# Designing a minibinder against a Lysinibacillus protein

The target is a phage integrase SAM-like domain-containing protein from Lysinibacillus.

Target sequence: MTLHDYLDFWMKEYVDLKLEPNTYYNYESTIRNHIAPHLGKYKVKSLTPHVTQQFINLKTREGYARQSLSIIIGILSKALNHAVYPYKYIKENPIHYVELMKDKKRKPTREELKIQPKDI

Starting binder: SEDEEYAAELEEKFERYAELTENGNILDATNVLAEVLPDDVLDSYVDRIQGDEGLLPEDFTAEEAFSALAEALEAEGATDEARLFLSFLARYLQ

The two are predicted to dock like this:
């Protein structure tokens, strides 16, 4: 069972049945545009923290902020938690300890954002 | 003035954020915010929309996202940005 096939199953059996349409659309678009293109071909049992970390690093290089990546990881992690229980396709969630990038670059403080560089 | 240019840029990003959010694209909407808002605001915002379990609520709406952003801006001391966002929303939702 590939991750793509599992996520289609999860969307049909949980998200579509249990969640409201706007939440469904947010999950569906995230899966279709970001998760499935890069991870969908892996067997669910073949997912590792290393593969998932490489995926996160790729999305970071594409310009996605840490907070946006948190949304992707949240959706993927919940789907994989359901693959552990109740669906019992895997024994543990492989992405439990994937780290999001911190301090990738120093971001400006609120004060720096209000101070115009040309005025100094 | 530079403050007027900053406010105009922020309002433009708020409009794009609001449109993406209403179209069921919260991931790209959040990334638009990340172009102009600091990490402490963004972290507070994501914590508010994802809840304790790290997921969007079962009944997630654009209005909940907008409220979460306004609350995050206020909570992190970005009160000028919060006022600008609420002013923008009043016009956007009209």
């Amino acid at each position: 069972m590939t991750l793509h096939d599992y996520l289609d199953f999860w969307m049909k059996e949980y998200v579509d049945l249990k969640l409201e349409p706007n939440t469904y659309y947010n999950y569906e678009s995230t899966i279709r545009n970001h998760i499935a293109p890069h991870l969908g071909k892996y067997k669910v049992k073949s997912l590792t923290p290393h593969v998932t970390q490489q995926f996160i690093n790729l999305k970071t290089r594409e310009g996605y902020a840490r907070q946006s990546l948190s949304i992707i990881i949240g959706i993927l992690s919940k789907a994989l938690n359901h693959a552990v229980y109740p669906y019992k396709y895997i024994k543990e969630n492989p992405i439990h300890y994937v780290e999001l990038m911190k301090d990738k670059k120093r971001k400006p403080t609120r004060e720096e954002l209000k101070i115009q560089p040309k005025d100094i | 003035s530079e403050d007027e240019e900053y406010a105009a840029e922020l309002e433009e990003k708020f409009e794009r954020y609001a449109e993406l959010t209403e179209n069921g694209n919260i991931l790209d909407a959040t990334n638009v915010l990340a172009e102009v808002l600091p990490d402490d605001v963004l972290d507070s915002y994501v914590d508010r929309i994802q809840g304790d379990e790290g997921l969007l609520p079962e009944d997630f709406t654009a209005e909940e996202a907008f409220s979460a952003l306004a609350e995050a801006l206020e909570a992190e001391g970005a009160t000028d940005e919060a006022r600008l966002f609420l002013s923008f929303l009043a016009r956007y939702l009209q």

All structures and binding outcomes here come from computed predictions, and none is measured.

## 1. E58->F

How does E58->F, in a binder loop, compare with the starting design?

It scores below the start, which is kept. Binder E58 rests against target L19 and uses its backbone to hydrogen-bond with target E20 and T23. With phenylalanine, the binder settles differently: F58 lies against target Y27 and I75, while binder D59 takes over its former partners. Binder D39 also loses a salt bridge to target R66. The ring may draw the loop toward a more hydrophobic patch at the expense of the wider fit.

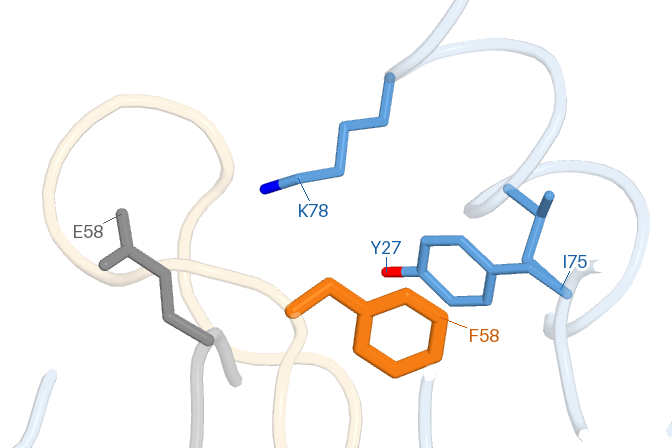
E58->F is shown near target Y27, I75 and K78 (blue), with the old side chain gray, the new one orange and the old binder laid onto the new pose. Each close-up shows one of several predicted models, with close polar atoms joined by dashes; only those that persist from model to model count as bonds in the text.

## 2. G24->N

What does G24->N do in the loop before the binder's second helix?

It brings a large predicted gain and becomes the best design so far. Glycine offers only a backbone hydrogen bond to target S29. Asparagine keeps it, adds hydrogen bonds to target N22 and N26, and nestles against both and Y25. Its amide can donate and accept hydrogen bonds, which probably suits this largely polar face of a target helix.

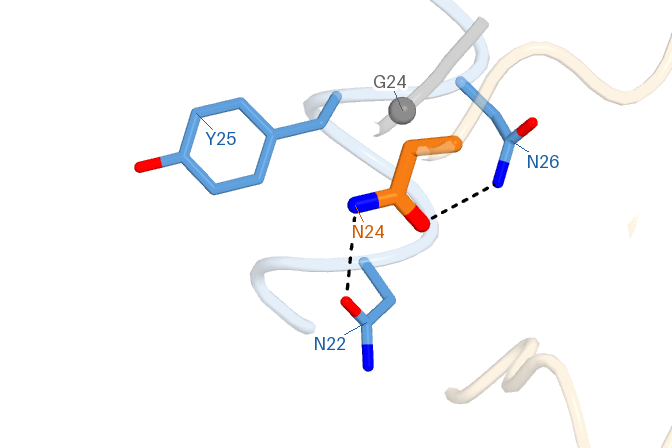
G24->N is shown with target N22, Y25 and N26.

## 3. L55->F

With binder N24 in place, how does the loop edit L55->F fare?

The candidate scores about level with the best design so far, so leucine stays. Both side chains lie against target G74 and K78, and binder L56 picks up a backbone hydrogen bond to target Y27. The larger ring finds no new partner, which may be why its extra surface counts for little.

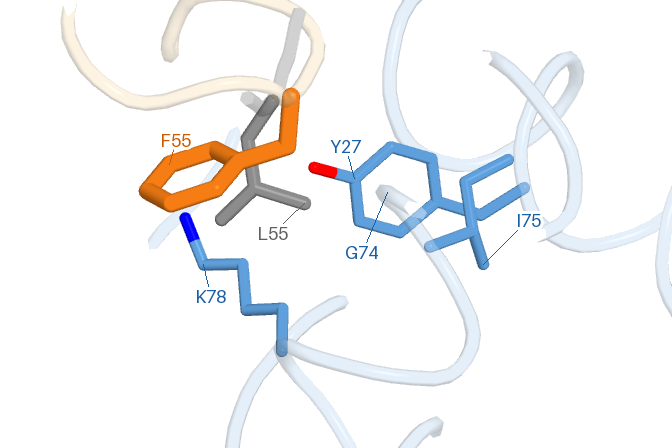
L55->F is shown with target Y27, G74, I75 and K78.

## 4. F60->N

What follows when F60->N replaces a loop aromatic with a small amide?

The modelled interface deteriorates, and the edit is dropped. Binder F60 makes a backbone hydrogen bond to target T23, whereas N60 only grazes target N22, T23 and N26. Binder N24 also loses its hold on target N22, and binder I26 parts from target I71. The ring may help seat both its own loop and the segment around binder N24.

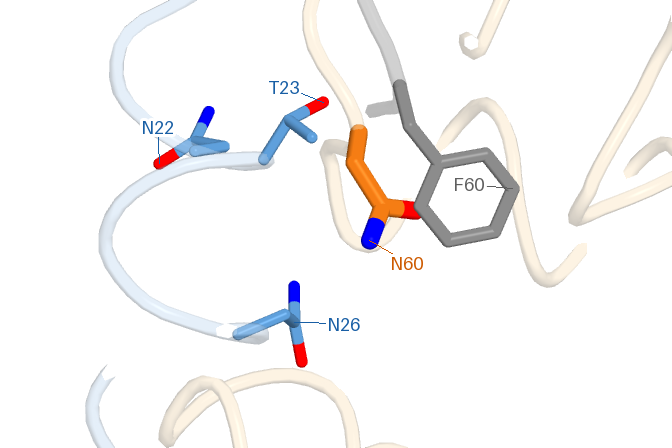
F60->N is shown with target N22, T23 and N26.

## 5. T30->R

How does the calculation treat T30->R in the binder's second helix?

The edit is strongly disfavored, so threonine remains. Binder T30 sits against target I71, but the arginine candidate cannot be placed on the target reliably, leaving no new contacts to interpret. One possibility is that a long, charged side chain does not fit where a compact one meets a hydrophobic residue.

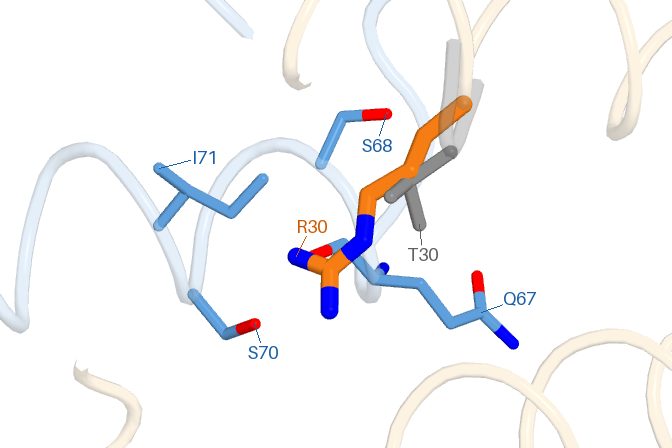
Binder T30->R is shown with target Q67, S68, S70 and I71.

## 6. I26->E

What is the effect of putting a negative charge into that helix with I26->E?

The prediction hardly moves, and isoleucine is retained. Glutamate preserves the backbone hydrogen bond to target N26 and the contact with target I71, though it no longer nestles against N26. Nearby, binder T30 exchanges target I71 for Q67 and S68. Glutamate's methylene groups may stand in for part of isoleucine's nonpolar surface.

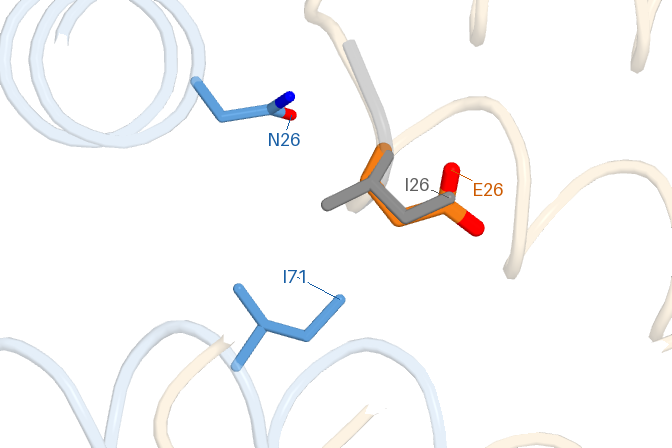
I26->E is shown with target N26 and I71.

## 7. L42->F

Where does a candidate with L42->F, in the binder's third helix, rank?

It scores below the best design so far and is set aside. Leucine touches target Q67, and phenylalanine reaches A65 as well. New contacts appear elsewhere, including a salt bridge from binder E58 to target K18, but binder I26 and L27 separate from target I71 and Y64, respectively, and binder N31 loses its backbone hydrogen bond to target S68. The added bulk may unsettle the second helix.

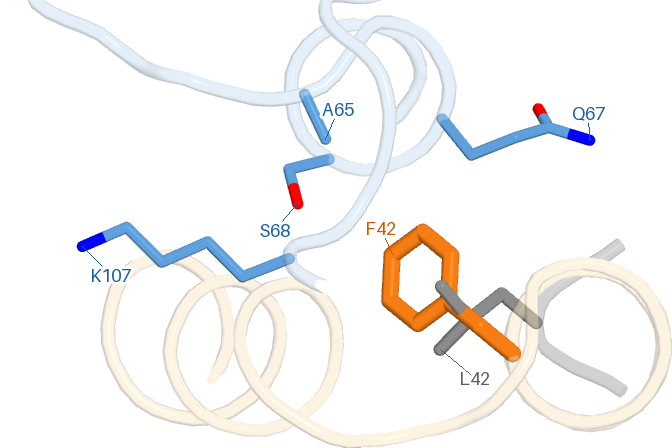
L42->F is shown with target A65, Q67, S68 and K107.

## 8. E58->F

What does E58->F do now that the binder carries N24?

The result is a large predicted loss, and glutamate stays. The binder again repositions, with F58 leaving target L19, E20 and T23 for a contact with I71 and a backbone hydrogen bond to Y27. Binder N24 loses its hydrogen bonds to target N26 and S29. The rearrangement seems to undo part of what G24->N provides, which could explain the heavier penalty.

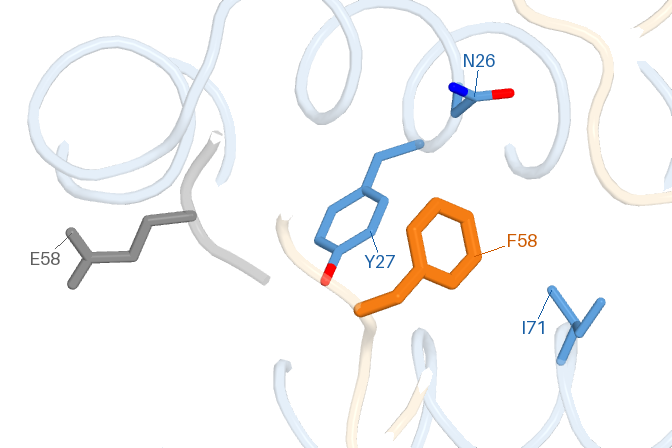
E58->F is shown with target N26, Y27 and I71, the old binder overlaid on the new pose.

## 9. E58->D

How does a shorter acid, E58->D, do at the same position?

The modelled interface is essentially unchanged, and the edit is not adopted. Aspartate keeps the contact with target L19 and the backbone hydrogen bonds to target E20 and T23. Taken with the phenylalanine candidates, this suggests that the path of the loop matters more than the length of the acid.

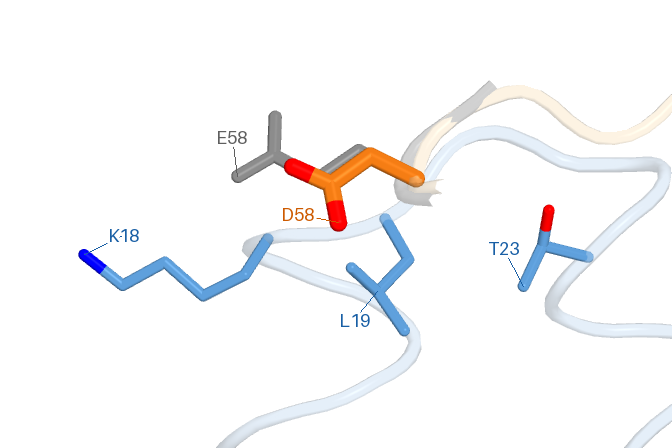
E58->D is shown with target K18, L19 and T23.

## 10. E53->D

What comes of shortening another loop acid with E53->D?

There is no clear predicted gain or loss, so E53 is kept. Although it forms a salt bridge with target K78 in the starting design, it has no stable partner in the best design so far. Aspartate merely brushes target G74 and K78, and binder L55 slips off G74. Neither acid appears to contribute much here.

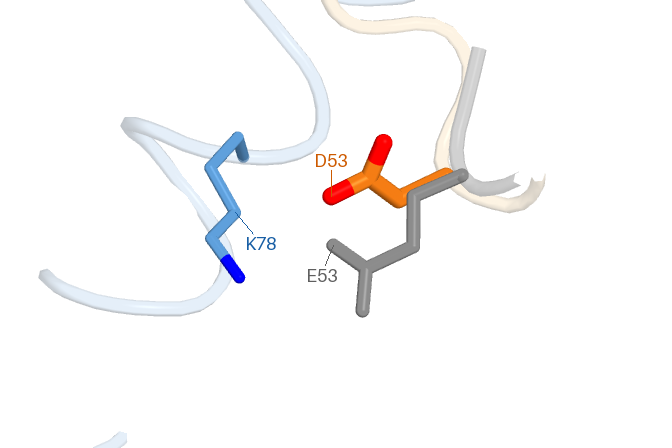
E53->D is shown with target K78.

## 11. L55->V

How does the binder's loop respond to L55->V?

The modelled interface improves, making this candidate the best design so far. Valine keeps leucine's contacts with target G74 and K78 and adds I75. Binder L56 gains a backbone hydrogen bond to target Y27, while binder Q50 gives up its hydrogen bonds to target S70. Since the Y27 bond also appears with the neutral L55->F, the likelier cause is the fit of a short, branched side chain against hydrophobic target I75.

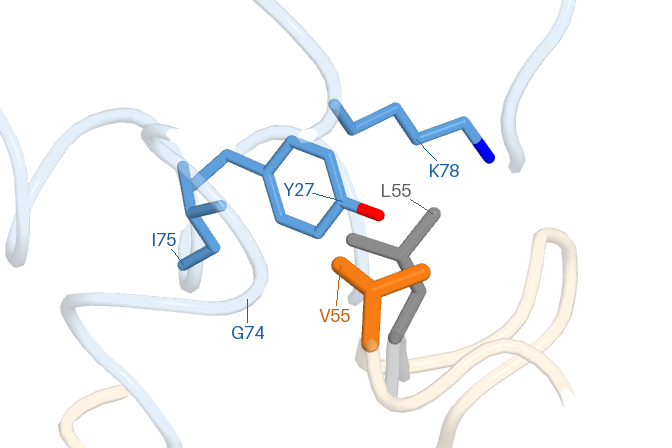
L55->V is shown with target Y27, G74, I75 and K78.

## 12. E58->D

With N24 and V55 both in the binder, what does E58->D do?

It scores on a par with the best design so far, which keeps glutamate. Either acid touches target L19 and makes the same backbone hydrogen bonds to target E20 and T23. Those bonds need no particular side-chain length, so the two look interchangeable in this background too.

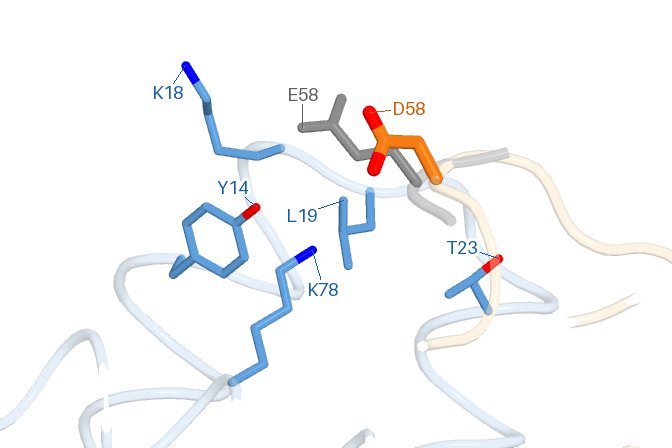
E58->D is shown with target Y14, K18, L19, T23 and K78.

## 13. E9->D

How does E9->D, in the binder's first helix, affect the prediction?

The calculation shows no real preference, and E9 stays. Glutamate makes only glancing contact with target Q116, and aspartate has no lasting partner. This position probably lies too far toward the edge of the interface for the shortening to matter.

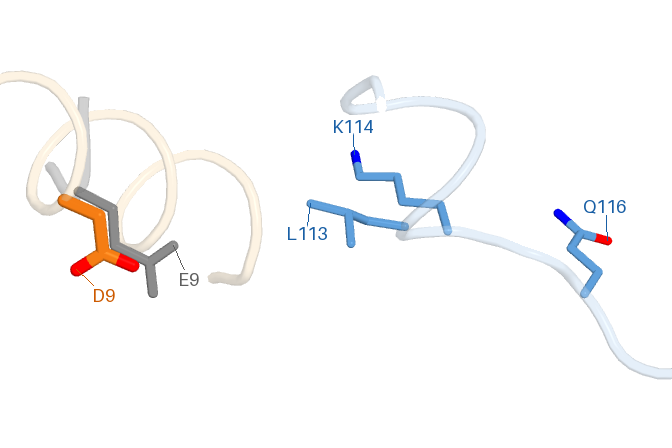
E9->D is shown with target L113, K114 and Q116.

## 14. D3->E

What happens when D3->E lengthens an acid near the binder's N-terminus?

The candidate roughly ties with the best design so far and is not carried forward. Neither residue at this first-helix position engages the target consistently. With the charge also preserved, there is little reason to expect a difference.

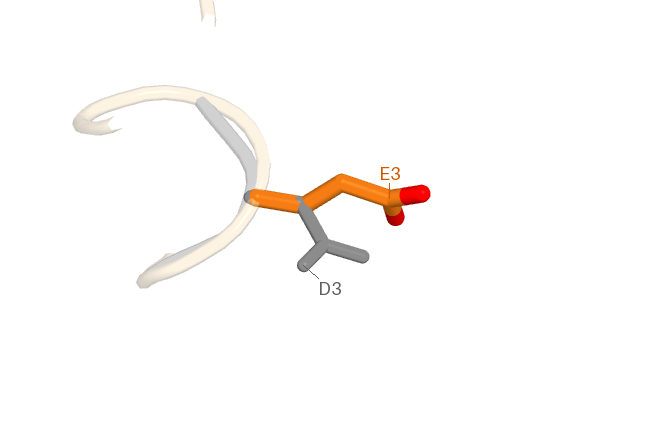
D3->E is shown with the old binder overlaid on the new pose and no target residue near enough to draw.

## 15. G54->N

What does the calculation make of another loop glycine edit, G54->N?

The outcome is about even, so glycine remains. Both residues only skim target S70 and G74. Unlike binder N24, this asparagine forms no hydrogen bonds with the target, suggesting that an added amide helps only when partners are suitably placed.

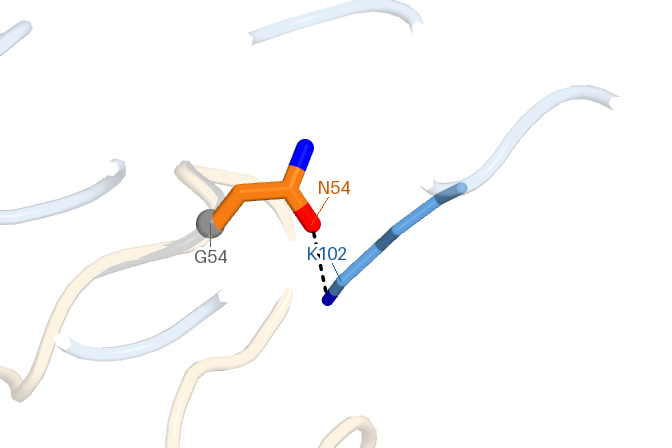
G54->N is shown with target K102.

## 16. L27->V

How does L27->V, in the binder's second helix, compare?

It is favored by the calculation and joins the best design so far. Leucine contacts target H34, Y64, I71 and I72, and valine exchanges Y64 for target T30 while keeping the rest. Binder D28 switches its hydrogen bond from target H34 to Y64, binder N31 bonds to the backbone of target G63, and binder L56 reaches target I71. The smaller hydrophobic side chain may let the helix and its neighbors settle more snugly.

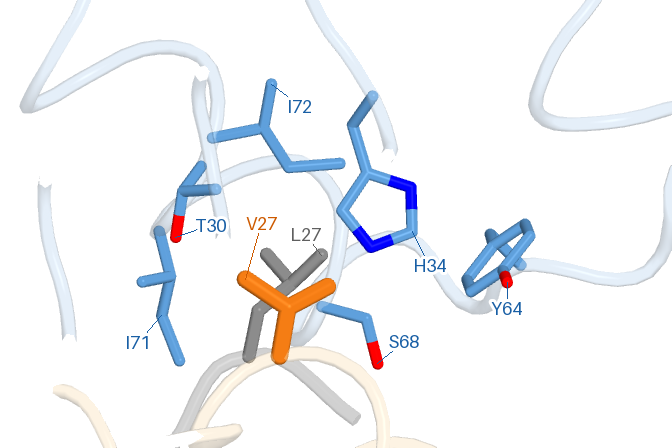
L27->V is shown with target T30, H34, Y64, S68, I71 and I72.

## 17. L56->P

What results from the loop edit L56->P, beside binder V55?

It gives a predicted loss, and leucine is kept. Binder L56 spans target N26, Y27 and I71. Proline retains the contact and backbone hydrogen bond with target Y27 but trades N26 and I71 for I75, while binder Q50 gains a hydrogen bond to the backbone of target S70. Proline's shorter reach or its constrained backbone could account for the decline.

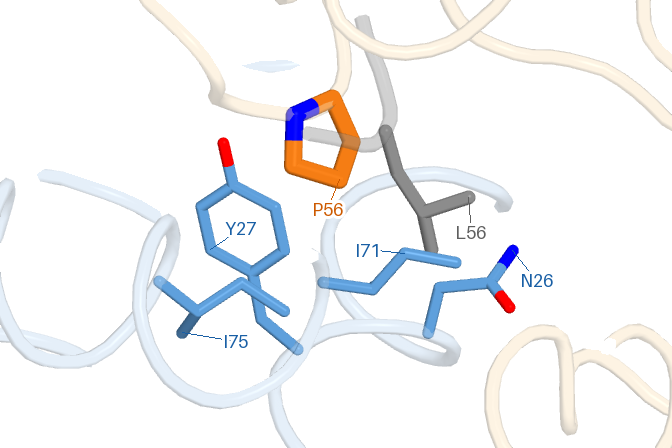
L56->P is shown with target N26, Y27, I71 and I75.

## The best design and what this target wants

The best design overall carries G24->N/L27->V/L55->V. It scores far above the start, and its interface is predicted with confidence.

Final binder: SEDEEYAAELEEKFERYAELTENNNIVDATNVLAEVLPDDVLDSYVDRIQGDEGVLPEDFTAEEAFSALAEALEAEGATDEARLFLSFLARYLQ

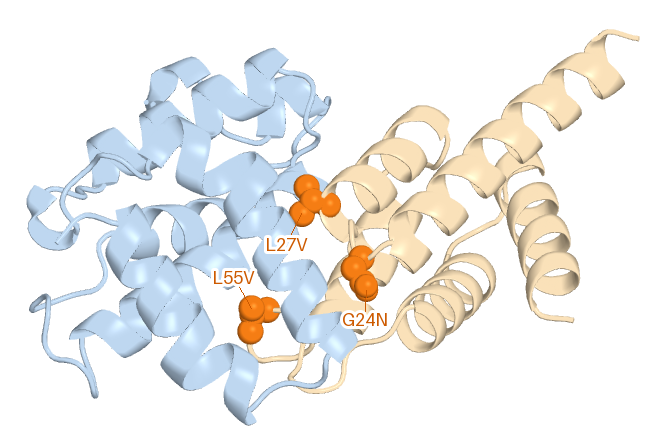
The whole final complex is shown with the target pale blue, the binder pale orange and the side chains that differ from the start as orange spheres.

The predictions favor asparagine at binder position 24, where its amide meets target N22, Y25 and N26 and gives the largest predicted gain. They also favor compact, branched hydrophobic residues at binder positions 27 and 55: the first valine faces target T30, H34, I71 and I72, and the second faces target G74, I75 and K78.

Around these, the calculation supports keeping binder T30 against target Q67 and I71, binder L42 against target Q67, and binder L56 across target N26, Y27 and I71. It accepts either acid at binder position 58, where the backbone bonds to target E20 and T23, and prefers phenylalanine to asparagine at 60. The modelled interface also includes polar links from binder D28 to target Y64, binder N31 to target S68, binder D39 and D43 to target Q67, binder D43 to target R66, and binder Q50 to target S70, although no candidate edits those positions.

On the binder, the predictions argue against arginine at 30, phenylalanine at 42 or 58, proline at 56 and asparagine at 60. They are largely indifferent to the edits tried at 3, 9, 26, 53 and 54. Overall, they favor side chains that fit their own patch of the target while leaving the binder's second helix and contacting loops well seated.